The starting design was a 92-residue minibinder modelled against enoyl-(acyl carrier protein) reductase from Alphaproteobacteria, an enzyme of fatty acid synthesis.

Target sequence: MIWRTGIRVNVLSPGPTRTDLAAEVVGASDMEALGAMTPLGRLGDPAETASAAAFLASCDSSFMTGAEAFVDGGLAQV

Starting design: PPDDDEYTVVVIPNYYFLNKKEGIVKFTFLIKDKNGNVTVKTVIFKIKAHKKIPYYHKRGRPKVFTLPGSRLLHIFIDKNDGKIYREIVDLQ

The binder's first strand lay alongside a target strand, with binder Tyr7, Val9 and Val11 making backbone hydrogen bonds to target Arg8, Asn10 and Leu12. Binder strands 4 to 6 covered a largely nonpolar patch that included target Leu34, Met37, Leu75 and Ala76. Every structure and every verdict on binding here was computed, and none was measured.

Grafting Asp5→Glu and Pro68→Leu onto the starting design, the initial running best, loosened its predicted grip. Asp5, in a loop, had only grazed target Arg4 and Gly6, while Pro68, in another loop, had rested on target Phe70 and Ala76. The variant could not be placed with confidence. Leucine lacks the ring with which proline restrains the backbone, so that loop may have slackened, though either swap could have been responsible.

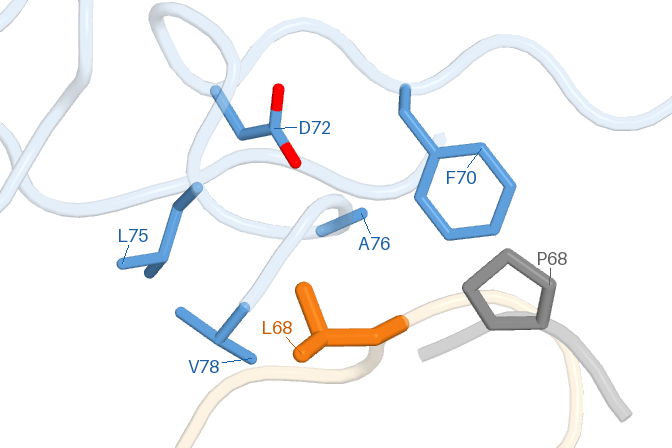
Pro68→Leu laid onto the earlier pose near target Phe70 and Ala76, with the old side chain gray, the new one orange and target residues blue. Dashes in these pictures mark polar contacts in a single prediction; the discussion ignores those that don't recur across predictions.

After Val10→His and Ile84→Leu, the binder was predicted to hold on far more loosely than the running best. Val10, on strand 1, had packed against Leu56 and Ala57 in a target helix, and Ile84, on strand 6, against target Ala33 and Met37. No dependable pose emerged. Histidine is larger and more polar than valine, and probably suited that nonpolar surface poorly.

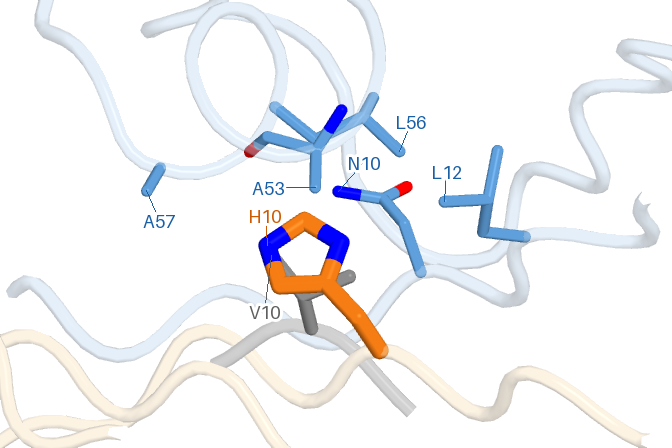
Val10→His with target Leu12, Leu56 and Ala57.

Setting Thr8→Met and Arg86→Leu against the running best gave the running best a large predicted advantage. Thr8, on strand 1, had hydrogen-bonded to target Arg8 and touched target Ala57, while Arg86, on strand 6, had leaned on target Met37. The variant's placement was uncertain. Methionine has neither threonine's hydroxyl nor its strand-favoring branch at the beta carbon, and either loss may have contributed.

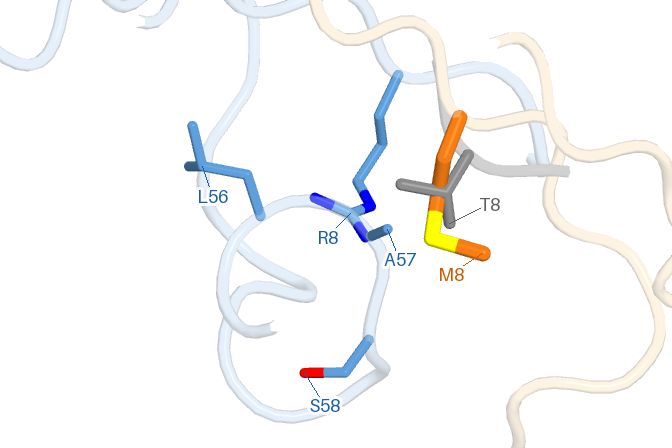
Thr8→Met with target Arg8, Leu56 and Ala57.

The variant with Val9→Leu and Lys32→Trp came out of the prediction as probably a looser binder than the running best. Val9 had paired with the backbone of target Arg8 and Asn10 and packed on target Val9. Lys32, on strand 2, had lain against target Ala57. Both swaps added bulk, which may have crowded the paired strands, but no reliable pose was available to show it.

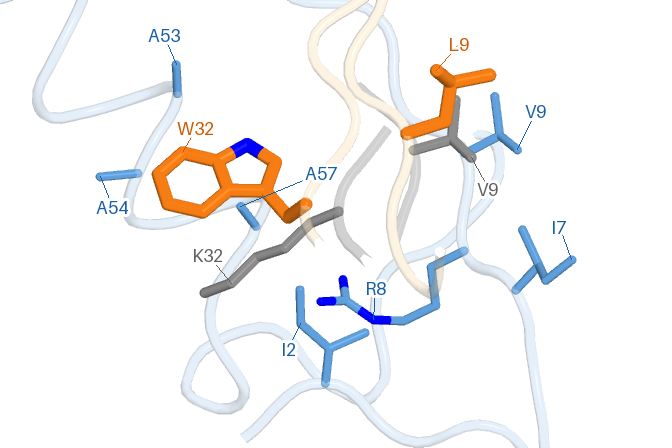
Val9→Leu and Lys32→Trp with target Arg8, Val9 and Ala57.

With Thr8→Val and Lys63→Arg made, predicted binding was much poorer, and the binder's position was unresolved. Lys63, on strand 4, had only brushed target Asp20, and arginine kept its charge. Valine has almost the shape of threonine but cannot hydrogen-bond to target Arg8 through its side chain. This hinted that the hydroxyl helped in the starting pose, without isolating its effect.

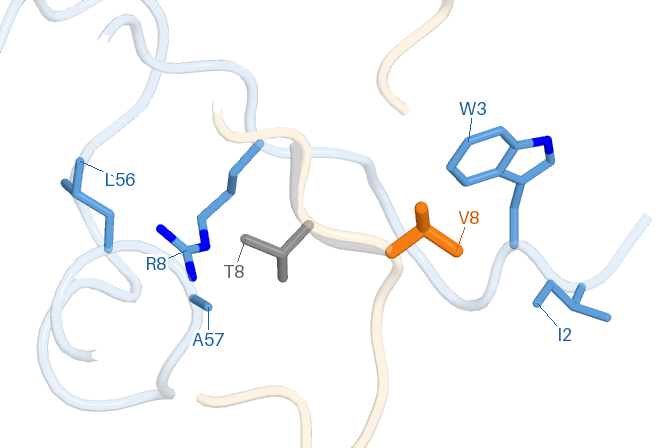
Thr8→Val with target Arg8, Leu56 and Ala57.

Introducing Val11→Tyr and Ile77→Asp greatly weakened the modelled grip. Val11 had paired with the backbone of target Asn10 and Leu12 and packed on target Val11, while Ile77, on strand 5, had touched target Asp30. The variant found no convincing position. Tyrosine may have been too large for the seam between the strands, and the new aspartate could have been repelled by target Asp30.

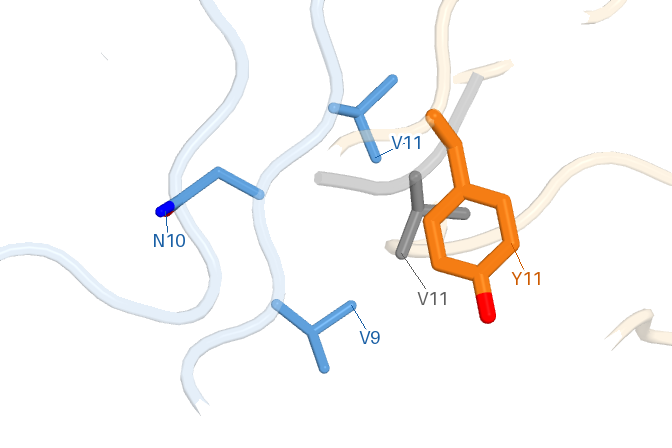
Val11→Tyr with target Val9, Asn10 and Val11.

After Val11→Arg and Ile12→Thr, the expected hold was far looser than that of the running best, with no trustworthy pose. Ile12 had packed on target Leu12 and Pro14, and threonine offered them less nonpolar surface. Arginine put a long, charged side chain where valine had met target Val11. Both replacements at binder position 11 were thus consistent with a preference for something compact and nonpolar.

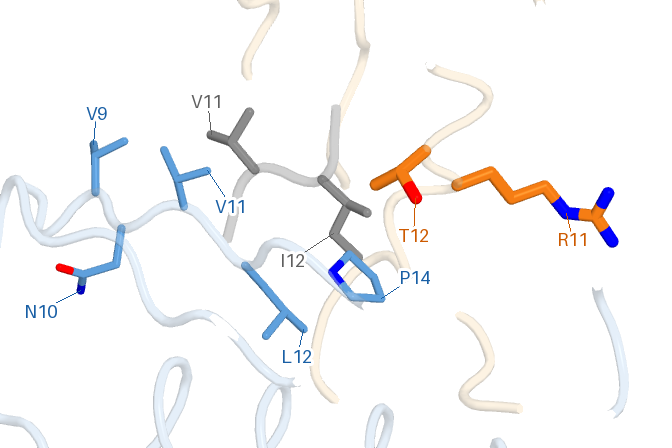
Val11→Arg and Ile12→Thr laid onto the earlier pose with target Val11, Leu12 and Pro14.

The comparison of Thr8→Asp and Tyr56→Phe with the running best went heavily to the running best in the prediction. Tyr56, in a loop, had made no lasting target contact, and the variant's pose was undetermined. Aspartate might seem a natural partner for target Arg8, but it favors strands poorly and would also bring a charge near target Ala57. All the replacements of Thr8 had fared badly, although each came with another swap.

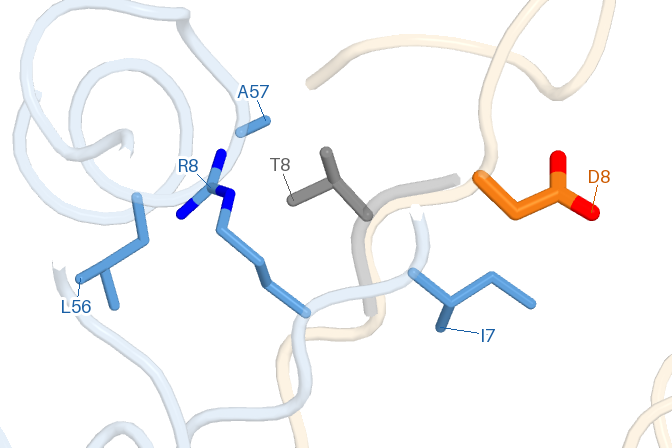
Thr8→Asp with target Arg8, Leu56 and Ala57.

The variant with Tyr15→Phe and Phe65→Arg was predicted to bind more loosely than the running best. Position 15, on strand 1, had no steady contact before or after. Phe65, on strand 4, had covered target Gly15, Pro16 and Leu75, whereas arginine found no stable partner. The pose shifted: binder Thr66 lost its hydrogen bond to target Ser13, Leu67 left target Ala76, and Pro68 left target Phe70. Trading a nonpolar ring for a charge plausibly unseated this stretch.

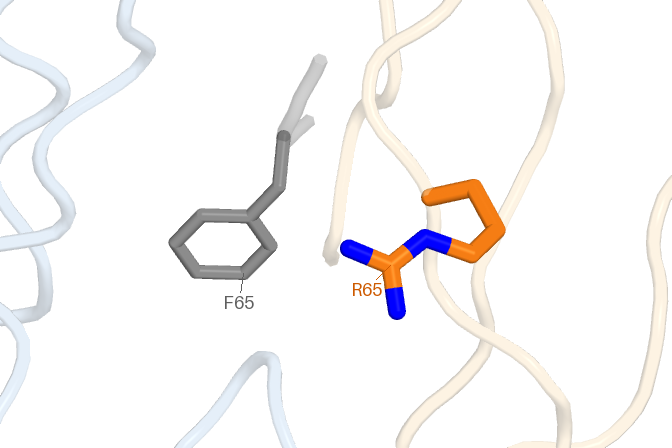
Phe65→Arg, with the old binder laid onto the new pose and no target residue close enough to draw.

Once Lys63→Arg and Arg86→Gln were made, binding was expected to be poorer. The first swap again altered a marginal contact with target Asp20. The second shortened and neutralized the side chain that had rested on target Met37. That packing may have suffered, but with the pose in doubt the contacts could not explain the result.

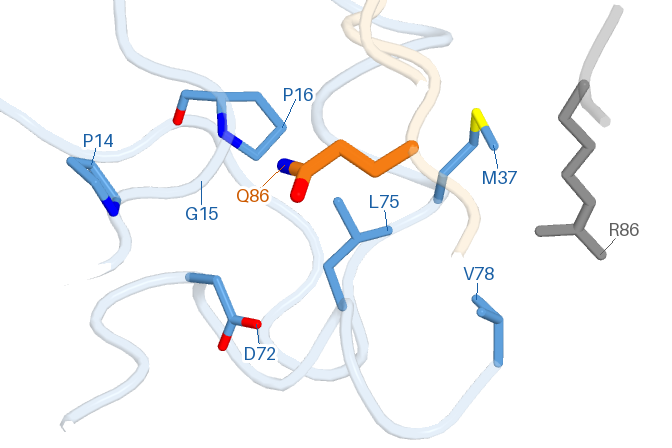
Arg86→Gln laid onto the earlier pose with target Met37, Leu75 and Val78.

Grafting Val10→Thr and His74→Leu onto the running best greatly improved its predicted grip, and this variant became the running best. Val10 had packed on target Leu56 and Ala57, while the similarly shaped Thr10 packed on target Leu12. Position 74, on strand 5, had no steady target contact with either side chain.

The pose shifted as well. Binder Tyr56 now packed on target Ser13 and hydrogen-bonded to it, and binder His57 reached target Ala76. Binder Phe65 left target Gly15 and Pro16, and Thr8 lost its hydrogen bond to target Arg8, so that bond was dispensable in this arrangement. Leu74 may have acted through the binder's own fold, but the credit could not be divided between the swaps.

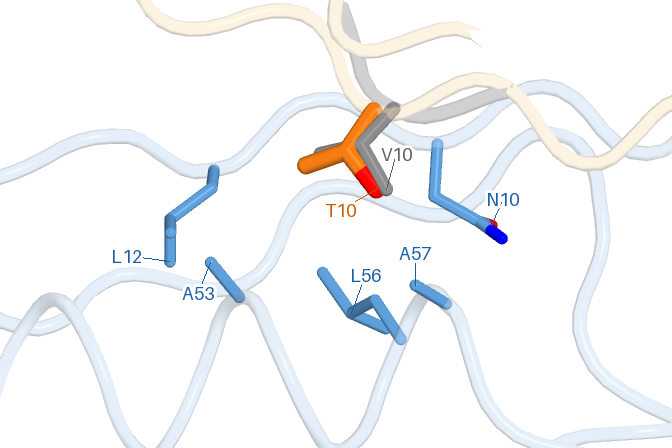
Val10→Thr with target Leu12, Leu56 and Ala57.

After Val9→Ala and Leu72→Gly, the binder was modelled as holding far more loosely than the new running best. Val9 in the paired strand and Leu72 on strand 5 had both packed on target Val9. The swaps stripped nonpolar surface from that shared contact and introduced weaker strand formers, which may explain why no clear pose remained. Valine had now outperformed both a larger and a smaller residue at binder position 9, though only in double swaps.

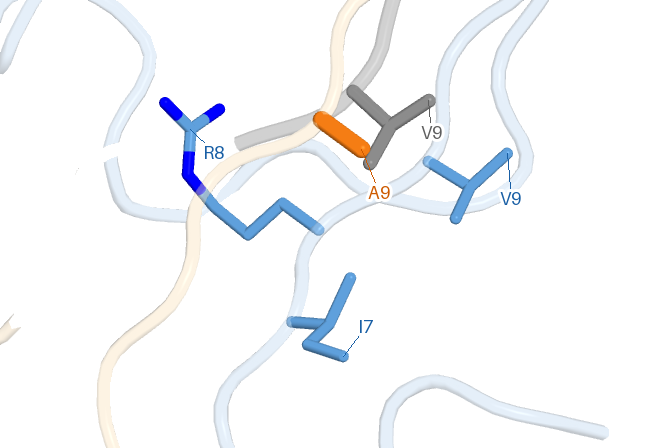
Val9→Ala with target Ile7, Arg8 and Val9.

Weighed against the running best, Ile53→Glu with Leu72→Thr was at a large predicted disadvantage. Loop position 53 had no steady contact in either design. Thr72 lost leucine's packing on target Val9, and the binder moved, pulling Thr10 off target Leu12 and Tyr56 off target Ser13. New contacts, from binder Thr8 to target Arg8, Tyr16 to target Leu21 and Phe65 to target Leu34, did not compensate. Threonine was perhaps too short and polar to stand in for leucine.

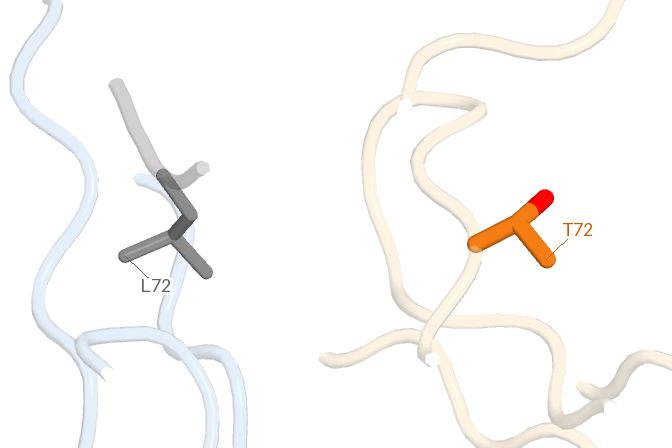
Leu72→Thr, with the old binder laid onto the new pose and no target residue near enough to show.

Lys52→Arg with Leu72→Asn registered in the prediction as probably much looser than the running best, and could not be positioned reliably. Lys52 sat in a loop with no regular target partner. Asparagine is close to leucine in size, but it would offer a polar amide to target Val9, which suggested that nonpolar character mattered at position 72.

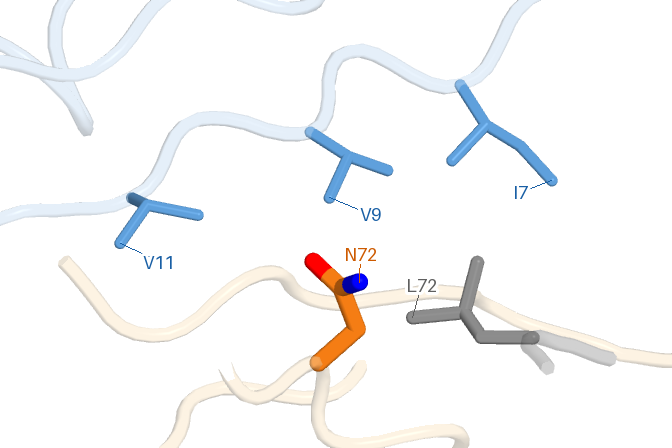
Leu72→Asn laid onto the earlier pose with target Ile7, Val9 and Val11.

With Ile12→Val and Val64→Asn in place, binding was expected to be far poorer, and the pose was uncertain. Ile12 had packed on target Leu12 and Pro14, and valine, like threonine earlier, shortened its reach. Val64, on strand 4, had been another partner of target Val9, so asparagine again brought an amide to that nonpolar spot. Either swap could have been costly.

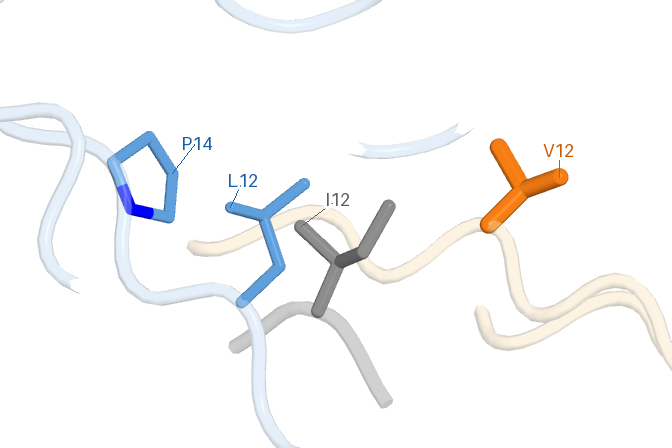
Ile12→Val laid onto the earlier pose with target Leu12 and Pro14.

Adding Glu6→Thr and Leu72→Tyr sharply loosened the computed grip and left no credible pose. Glu6, in the loop before strand 1, had made only glancing contact with target Arg4 and Gly6. Tyrosine is bulkier than leucine and carries a hydroxyl, so it may have fitted poorly against target Val9. Taken with glycine, threonine and asparagine, it pointed to a need for a medium-sized aliphatic side chain at position 72.

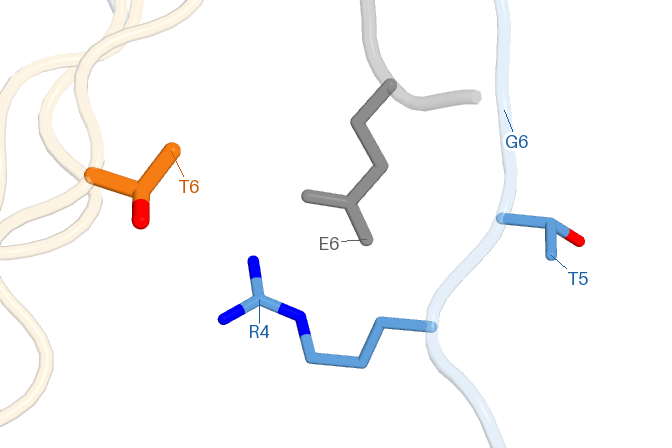
Glu6→Thr laid onto the earlier pose with target Arg4, Thr5 and Gly6.

After Asp3→Asn and Thr66→Tyr, the predicted hold was much weaker than that of the running best. Asp3, in the N-terminal loop, had no steady contact, while Thr66, on strand 4, had packed on target Ile7 in the running best. A large ring may have overfilled that space, although the variant's placement was too doubtful to tell.

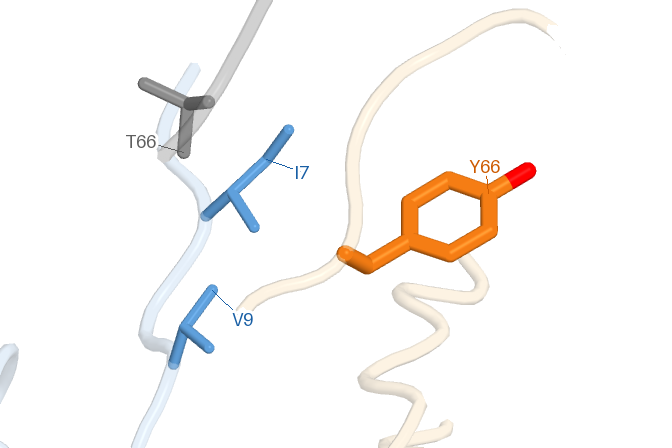
Thr66→Tyr laid onto the earlier pose with target Ile7 and Val9.

Thr10→Val and Lys21→Asp, set against the running best, gave the predicted advantage to the variant, and both swaps were kept. Where Thr10 had packed on target Leu12, the restored valine returned to target Leu56 and Ala57, a nonpolar surface suited to its methyl groups. Loop position 21 had no steady contact either way.

Elsewhere, binder Asp3 came to rest on target Cys59, and binder Asp5 packed on target Arg8 and formed a salt bridge with it. Binder Tyr56 let go of target Ser13, and binder Arg61 lost a salt bridge to target Glu68. Neither swap was isolated, but the result showed that the earlier predicted gain could survive without Thr10.

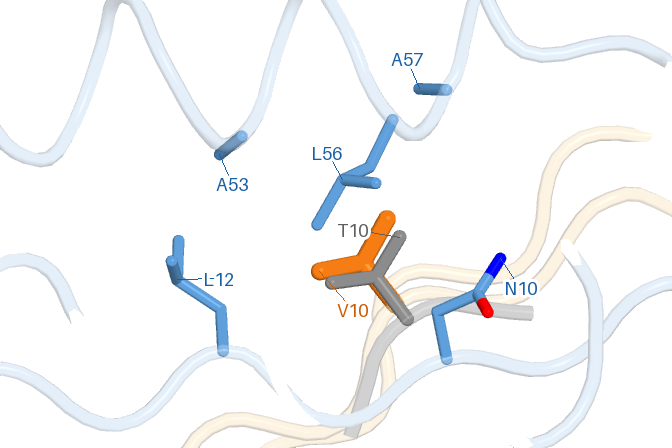
Thr10→Val with target Leu12, Leu56 and Ala57.

This variant was the best overall, with a confidently modelled interface and far better predicted binding than the start.

Final design: PPDDDEYTVVVIPNYYFLNKDEGIVKFTFLIKDKNGNVTVKTVIFKIKAHKKIPYYHKRGRPKVFTLPGSRLLLIFIDKNDGKIYREIVDLQ

It differed from the start only by Lys21→Asp and His74→Leu. Neither residue steadily touched the target, so their effect was presumably indirect, perhaps through the binder's fold or the way it docked.

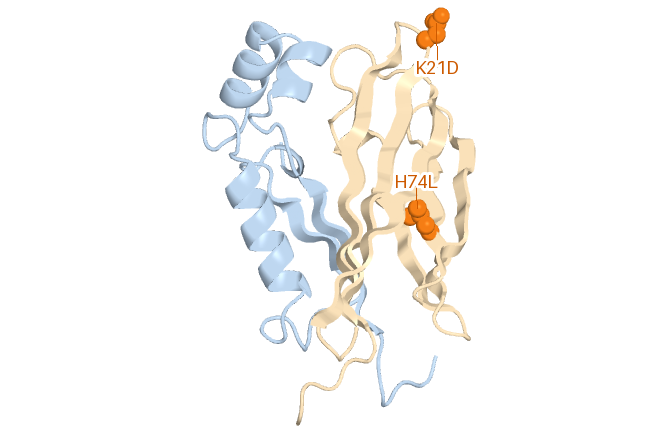
The whole final complex, with the target pale blue, the binder pale orange and the side chains that differ from the start as orange spheres.

The predictions favored a binder that paired with the target's strand from Arg8 to Leu12 through Tyr7, Val9 and Val11. Compact, beta-branched side chains suited this stretch: Thr8 by target Ala57, valine at 9 and 11, valine or threonine at 10, and Ile12 against target Leu12 and Pro14. Binder Val64 and Leu72 supplied aliphatic cover for target Val9, and the small Thr66 fitted against target Ile7. At the edges, binder Asp5 matched the charge of target Arg8, while binder Tyr55 packed on target Pro16 and Leu34, and His57 on target Phe70 and Ala76.

Because swaps always came in pairs, these preferences remained inferences. The predictions argued most consistently against bulk or charge along the paired strand, and against polar, tiny or oversized side chains facing target Val9.